# Designing a minibinder for an NlpC family hydrolase

The target is a cell wall-associated NlpC family hydrolase from Nonomuraea, possibly a single domain of it. The site is mostly loops, mixing exposed aromatic and aliphatic side chains with charged ones.

Target sequence: MTRKRPALAAVLLFCCMGSGYESVNAGERALNAALEMRGVPYSWGGGGANGPSFGIGRGATTVGFDCSGLTQYAWARAGVRIKRTARGQWRNGWPVPEGQVRPGDLVFYDSNPVSPGPEHVGIAVDGERIVHASSTGGFVTFAPLVRRGYMGAVRPAETAPTTSEAATG

Starting binder, 81 residues: FDEDFEEAVRLYEANDEAGLKEFLKEKFPNFSADGIIDDRDPQMLKKAIIKYLLALVNDSDPENKEEYREEIELLKALLAA

This is the structural model for those sequences.
């Protein structure tokens, strides 16, 4: 059962969850992790790859996530490390063309176009909604994907290793 | 504010993270800068730097800390321009 059994054994444990890793992709796993955090408070500077945490400054008394802490957490649950800041996340993913947003894609917003980067990030649920840690006084919740300040989307897929065993160039 | 900003940067540049943490706790205990940076406004750049200094001294993850240092250096360069 080993070669076919990973697919058939996943029917027992890991194939019962679907037809293999292609059908449960990293973006869907990241989205599911973010959805599990709905209701967790927004905390300025809070959270990250290891879960919700006390924030800093104004967030020092609140356990939760800021916008990019939630996204880092979500993608860590999918086995992918992304940057901690929204700007870092924006600069370190694959651009997603308009209309091609998929579950788990990072969606960025910039209400001040003269600034060097996005101010806010959420995780696409589908082509119409995100889940995000909203703002001070809020919590992890849904919001429309298309809204004021939409800057674009990136997909935080890790580039294939370029080491001798995998890459030719 | 400007005096406190300059001292925070001095402590950062001296690699005195413990001193920086205590200084920021004393001078910026309820700081919040929810996101907007206007490159044309030096005071907004300074607030953004304070934001990342606070993140730097309060985060234990080495990769996050290196990212904060990179952001601080970018903002310092923008401020100097």
């Amino acid at each position: 059962m080993t070669r076919k059994r990973p697919a058939l054994a996943a029917v027992l444990l890991f194939c019962c969850m679907g037809s293999g890793y292609e059908s449960v992709n990293a973006g869907e796993r990241a989205l599911n992790a973010a959805l599990e955090m709905r209701g967790v408070p927004y905390s300025w500077g809070g959270g990250g790859a290891n879960g919700p945490s006390f924030g800093i400054g104004r967030g020092a008394t609140t356990v939760g996530f800021d916008c990019s802490g939630l996204t880092q957490y979500a993608w860590a649950r999918a086995g992918v490390r992304i940057k901690r800041t929204a700007r870092g996340q924006w600069r370190n993913g694959w651009p997603v063309p308009e209309g091609q947003v998929r579950p788990g894609d990072l969606v960025f917003y910039d209400s001040n176009p003269v600034s060097p980067g996005p101010e806010h990030v959420g995780i696409a649920v589908d082509g119409e909604r995100i889940v995000h840690a909203s703002s001070t006084g809020g919590f992890v919740t849904f919001a429309p994907l298309v809204r004021r300040g939409y800057m674009g989307a990136v997909r935080p897929a890790e580039t294939a290793p370029t080491t001798s065993e995998a890459a030719t160039g | 504010f400007d005096e406190d900003f300059e001292e925070a940067v001095r402590l950062y540049e001296a690699n005195d993270e413990a001193g920086l943490k205590e200084f920021l706790k004393e001078k910026f205990p309820n700081f919040s800068a929810d996101g907007i940076i206007d490159d044309r406004d030096p005071q907004m750049l300074k607030k953004a730097i304070i934001k990342y200094l606070l993140a730097l001294v309060n985060d234990s993850d080495p990769e996050n800390k290196e990212e904060y240092r990179e952001e601080i250096e970018l903002l310092k360069a923008l401020l100097a321009a």

All structures and outcomes here are computed predictions, not measurements, and real binding may differ. Each step is compared with the working design, the best variant so far.

## The binder's loop and helices

What follows from glutamate in place of Asp34 and tyrosine in place of Leu75? In the binder's loop, Asp34 grazes target Tyr42, Trp44 and Thr136, while Leu75 in helix 4 has no lasting contact.

Predicted binding is improved, and both mutations are kept. Glu34 hydrogen-bonds to target Tyr42 and Thr136 and rests against Trp44; Tyr75 meets target Pro116. Longer reach may help at either position.

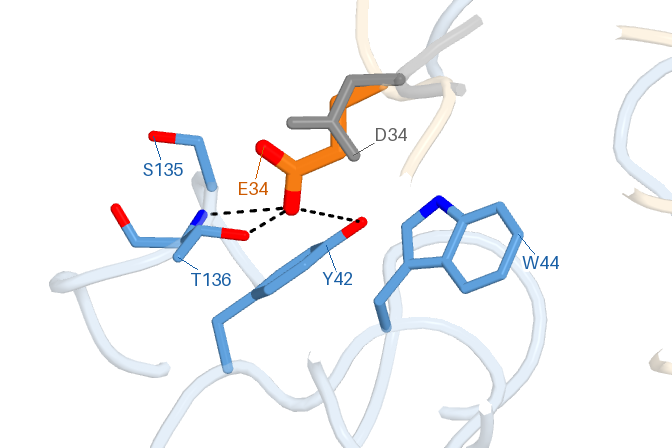
Glutamate in place of Asp34, with the old side chain gray, the new one orange, and target Tyr42, Trp44 and Thr136 blue. These views use one predicted model apiece and draw its polar contacts as dashes; the text follows the consensus of the predictions, so the two can differ.

How does the binder fare with serine in place of Phe28 and leucine in place of Lys51? Loop residue Phe28 brushes target Gly57, and Lys51 in helix 3 lies against target Trp44.

Predicted binding is about unchanged, so the working design stands. Leu51 still meets Trp44, suggesting that this contact needs no charge, although binder Phe31 loses its backbone hydrogen bond to target Arg58.

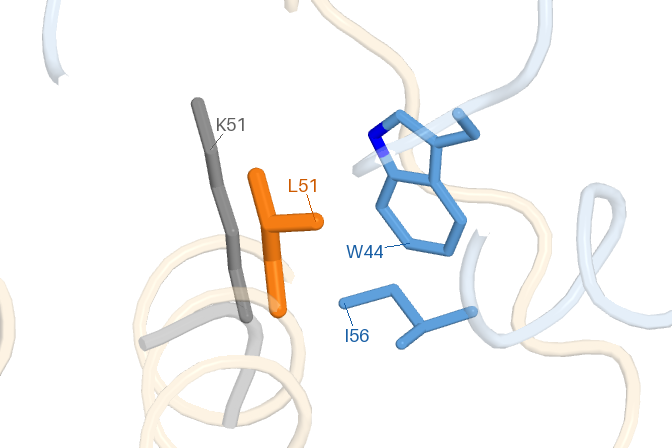
Leucine in place of Lys51, beside target Trp44 and Ile56.

What does tryptophan in place of Tyr75 do, given that the tyrosine rests on target Pro116?

Predicted affinity is similar, and tyrosine stays. Tryptophan covers the same proline, so either ring seems sufficient.

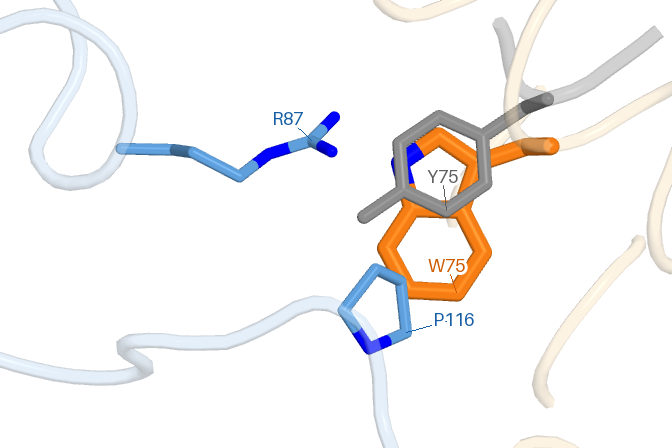
Tryptophan in place of Tyr75, near target Arg87 and Pro116.

What happens with tyrosine in place of Ile37 and leucine in place of Asn64? Loop residue Ile37 skims the target around Pro116. Asn64 in helix 4 hydrogen-bonds to target Gln72 and Arg81 and touches Arg84.

Predicted binding is greatly reduced, and the pair is dropped. The binder cannot be placed reliably. Leucine's side chain cannot supply asparagine's hydrogen bonds, but the bulky tyrosine could also be responsible.

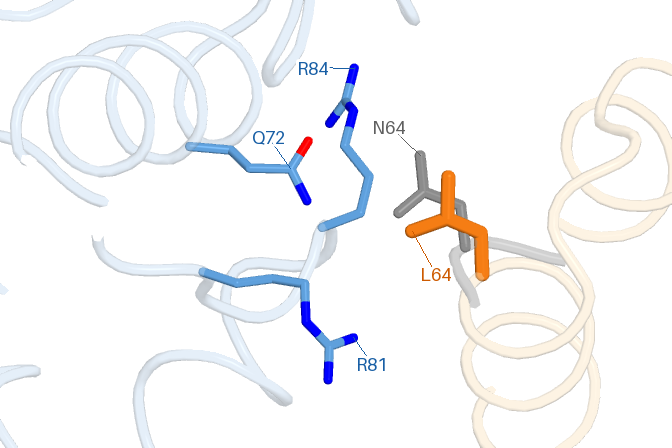
Leucine in place of Asn64, with target Gln72, Arg81 and Arg84.

What comes of tyrosine in place of Phe31 and arginine in place of Lys51? Both original residues touch target Trp44, and loop residue Phe31 shares a backbone hydrogen bond with target Arg58.

Predicted binding holds about level, and neither is adopted. Those contacts persist, probably because the mutations conserve a ring and a long basic chain.

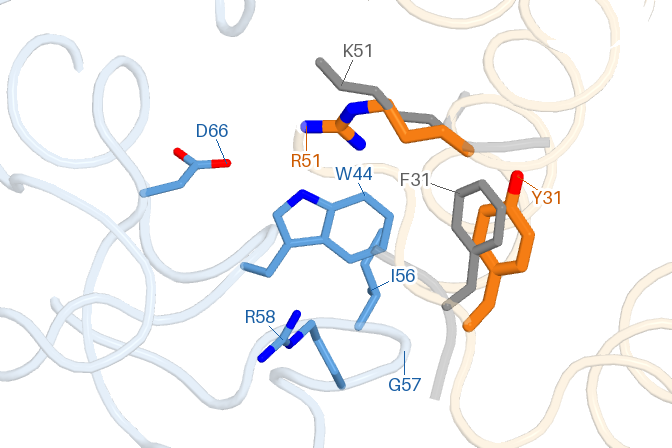
Tyrosine in place of Phe31 and arginine in place of Lys51, near target Trp44 and Arg58.

## Around target Thr85, Glu119 and Trp44

What is the effect of alanine in place of Phe28 and isoleucine in place of Glu67? Phe28 only grazes target Gly57. Glu67 in helix 4 lies along target Lys83 to Thr85, hydrogen-bonding to Thr85 and the backbone.

The modelled interface deteriorates sharply, leaving no trustworthy arrangement, and both are discarded. Isoleucine plausibly leaves polar groups unpaired, though removing the Phe28 ring may contribute.

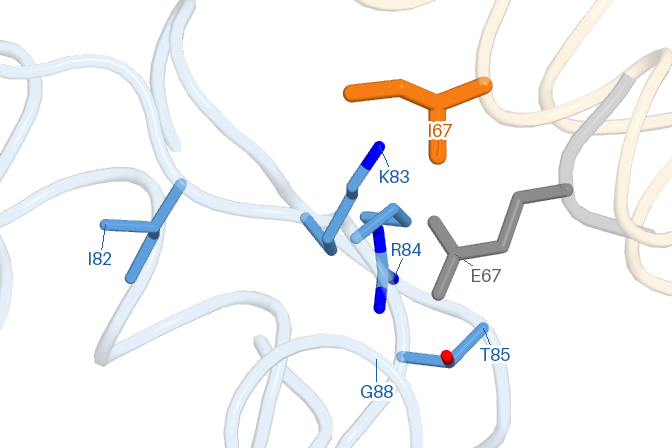
Isoleucine in place of Glu67, beside target Lys83, Arg84 and Thr85.

And asparagine in place of Glu67 alone, against that same stretch?

Predicted affinity is higher, and Asn67 joins the working design. It retains the hydrogen bonds, while binder Glu71 gains one to target Thr85. A shorter, neutral amide may satisfy the backbone while making room for that neighbour.

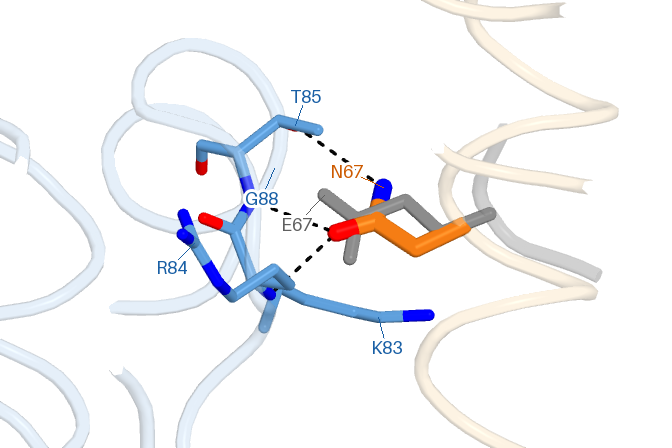
Asparagine in place of Glu67, beside target Lys83, Arg84 and Thr85.

What results from serine in place of Ile36 and lysine in place of Ala55? Loop residue Ile36 lightly touches target Ser111 and Glu119; Ala55 in helix 3 just reaches target Ile56.

The modelled interface improves, and both carry forward. Ser36 hydrogen-bonds to target Asp110 and, through its backbone, Glu119. Lys55 lies across target Trp44 and Ile56 and forms a salt bridge with Asp66. Either set of contacts could explain the gain.

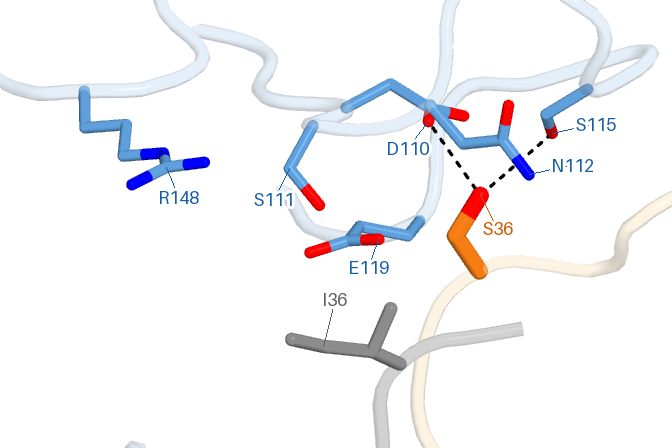
Serine in place of Ile36, near target Asp110, Ser111 and Glu119.

Does histidine in place of Arg40 matter, when this loop arginine brushes target Val114?

The mutation is predicted to impair binding, so arginine remains. His40 finds no stable partner, and binder Asn67 loses contact with target Thr85. These changes do not clearly explain the decline.

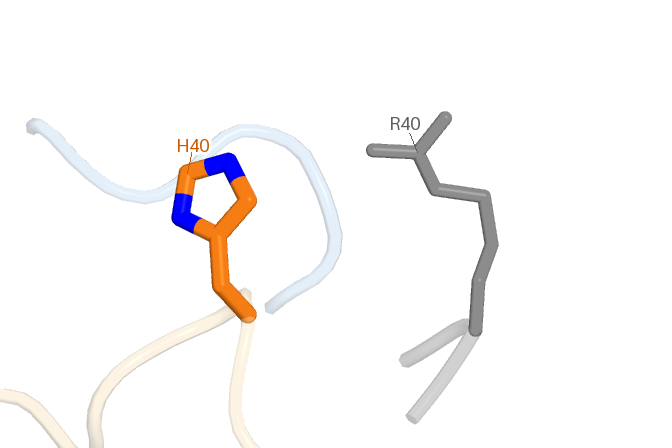
Histidine in place of Arg40, with the old binder laid onto the new pose.

What about tyrosine in place of Lys51 and alanine in place of Lys55? Both lysines touch target Trp44, and Lys55 also engages Ile56 and Asp66.

Predicted binding is essentially unchanged, and the lysines stay. The salt bridge disappears, but Tyr51 spans Trp44 and Ile56, perhaps compensating for alanine's short reach.

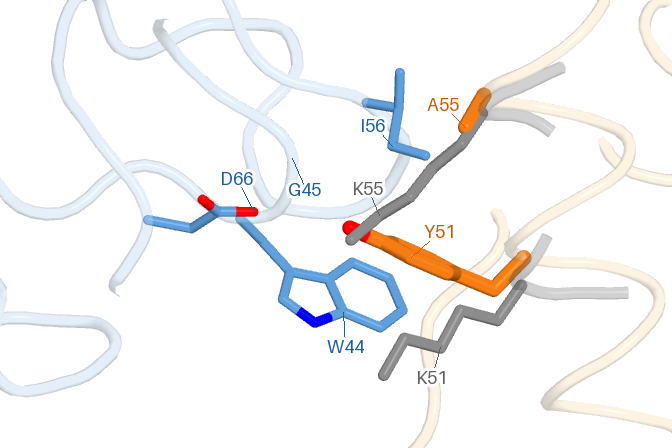
Tyrosine in place of Lys51 and alanine in place of Lys55, with target Trp44, Ile56 and Asp66.

How do phenylalanine in place of Ser32 and tryptophan in place of Tyr68 perform? Loop residue Ser32 touches target Trp44 and Arg58; Tyr68 in helix 4 covers target Arg84 and Thr85.

Predicted affinity is lower, and neither is kept. Both retain their partners, while binder Asn67 trades contact with Thr85 for packing against Arg84. Extra bulk at either position may disturb the fit.

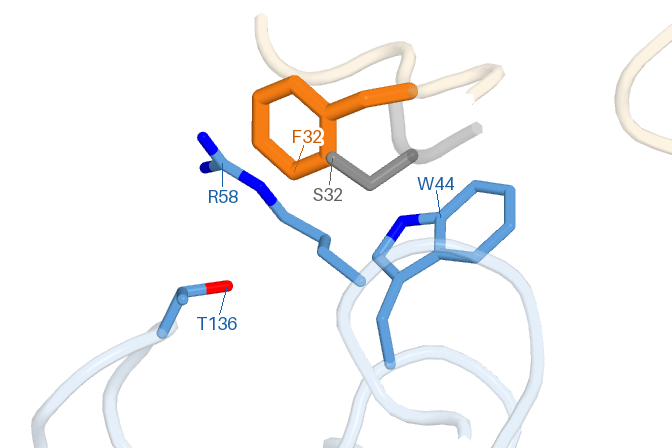
Phenylalanine in place of Ser32, beside target Trp44 and Arg58.

## The target's basic stretch and the binder's loop

What follows from glutamine in place of Asn64 and aspartate in place of Asn67? Asn64 hydrogen-bonds to target Gln72 and Arg81, and Asn67 to target Thr85 and the Arg84 backbone.

Predicted binding is much reduced, so both asparagines remain. Asp67 gains a salt bridge with target Lys83 but loses Thr85, and Gln64 loses Arg81. Precise geometry may matter more here than complementary charge.

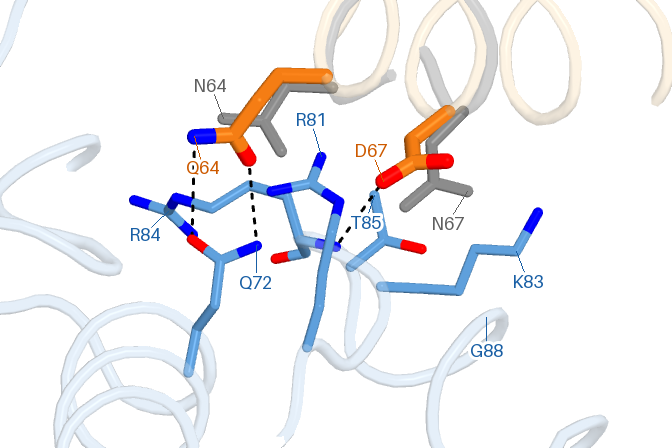
Glutamine in place of Asn64 and aspartate in place of Asn67, with target Gln72, Arg81, Lys83 and Thr85.

What changes with glutamate in place of Ser36 and glutamine in place of Asn58? Ser36 hydrogen-bonds to target Asp110 and Glu119; Asn58 in helix 3 touches target Ile56.

The modelled interface deteriorates, and the pair is set aside. Glu36 bonds to target Ser111 instead, while Gln58 stays on Ile56. The target's nearby acids may repel the new carboxylate.

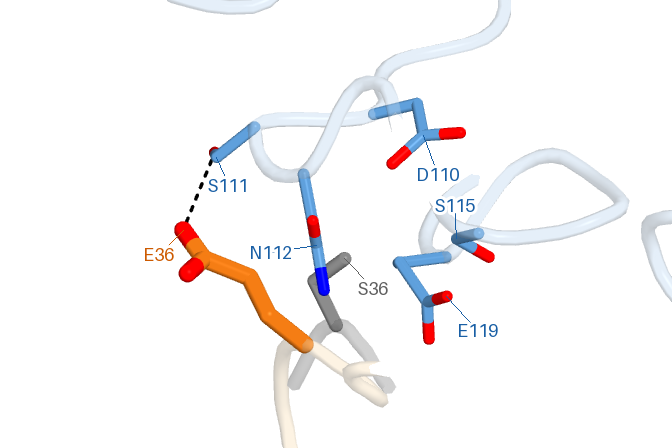
Glutamate in place of Ser36, near target Asp110, Ser111 and Glu119.

How does the design respond to tyrosine in place of Lys51 and aspartate in place of Glu71? Lys51 touches target Trp44. Glu71 in helix 4 hydrogen-bonds to target Thr85 and forms a salt bridge with Arg87.

Predicted affinity is far lower, no dependable complex emerges, and both are rejected. Because Tyr51 is tolerated alongside Ala55, suspicion falls on aspartate, which may be too short to reach glutamate's partners.

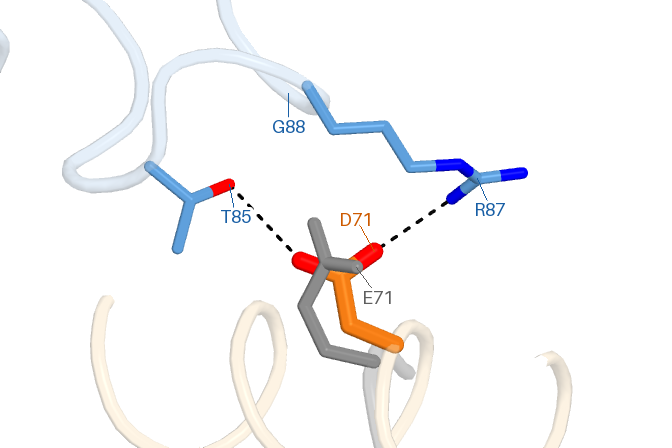
Aspartate in place of Glu71, beside target Thr85 and Arg87.

What do alanine in place of Asp39 and phenylalanine in place of Tyr68 bring? Loop residue Asp39 skims target Val114 and Pro116, and Tyr68 rests on target Arg84 and Thr85.

Together they are predicted to improve binding, and both are adopted. Their contacts stay alike, and binder Asn67 even loses Thr85, so contacts do not explain the gain. Shedding polar groups might make these surfaces easier to bury.

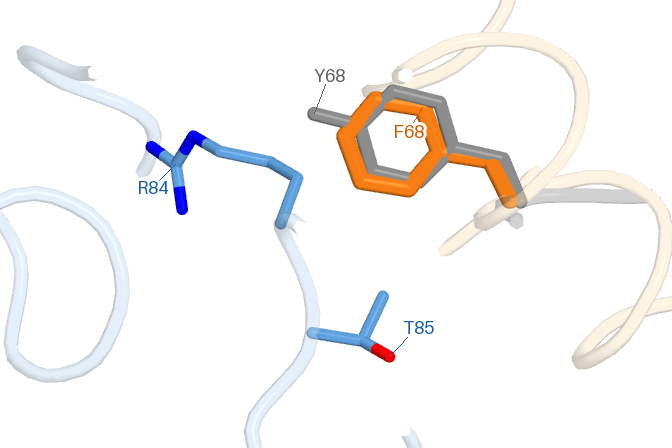
Phenylalanine in place of Tyr68, with target Arg84 and Thr85.

What happens with phenylalanine in place of Glu34 and glycine in place of Asp38? In the loop, Glu34 touches target Tyr42 and Trp44 and hydrogen-bonds to Thr136; Asp38 grazes target Asn112 and Val114.

Predicted binding is severely reduced, and neither is retained. The binder shifts, neither new residue holds a contact, and binder Ser32, Ala33 and Ser36 lose interactions. Lost hydrogen bonding, glycine's flexibility or both may unseat the loop.

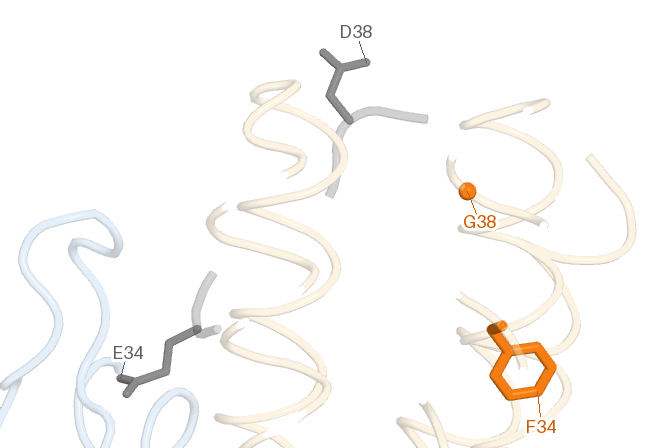
Phenylalanine in place of Glu34 and glycine in place of Asp38, with the old binder laid onto the new pose.

## The whole interface

The best design carries Glu34, Ser36, Ala39, Lys55, Asn67, Phe68 and Tyr75. Its interface is confidently modelled, and predicted binding is greatly improved over the start.

Final sequence: FDEDFEEAVRLYEANDEAGLKEFLKEKFPNFSAEGSIDARDPQMLKKAIIKYLLKLVNDSDPENKENFREEIELYKALLAA

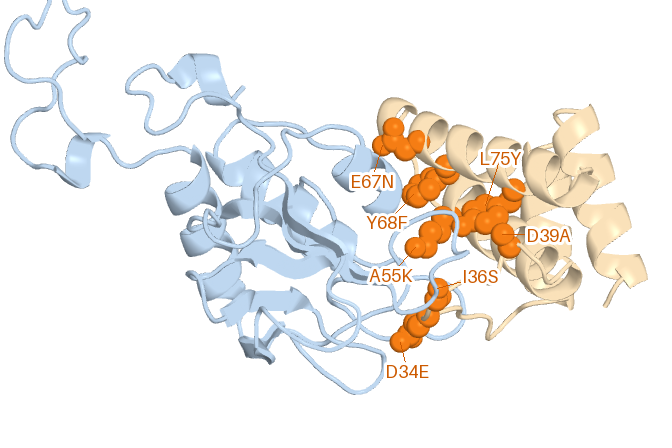
The final complex, with the target pale blue, the binder pale orange and side chains that differ from the start as orange spheres.

In the binder's loop, the predictions favor an aromatic ring at 31 against target Trp44, glutamate at 34 reaching target Thr136, a small polar residue at 36 beside target Asp110, and arginine over histidine at 40. In helix 3, positions 51 and 55 cover target Trp44 and Ile56, with several side-chain combinations tolerated.

Along helix 4, they favor asparagines at 64 and 67 for hydrogen bonding, phenylalanine at 68, glutamate at 71 for target Arg87, and a ring at 75 over target Pro116. Binder acids at 61, 63 and 70 complement target Arg81 and Lys83.

The predictions disfavor hydrophobic residues at 34, 64 and 67, added bulk at 32 or 68, an acid at 36, a shorter acid at 71, and Gln64 combined with Asp67. These warnings come from paired mutations, so each position's share remains uncertain.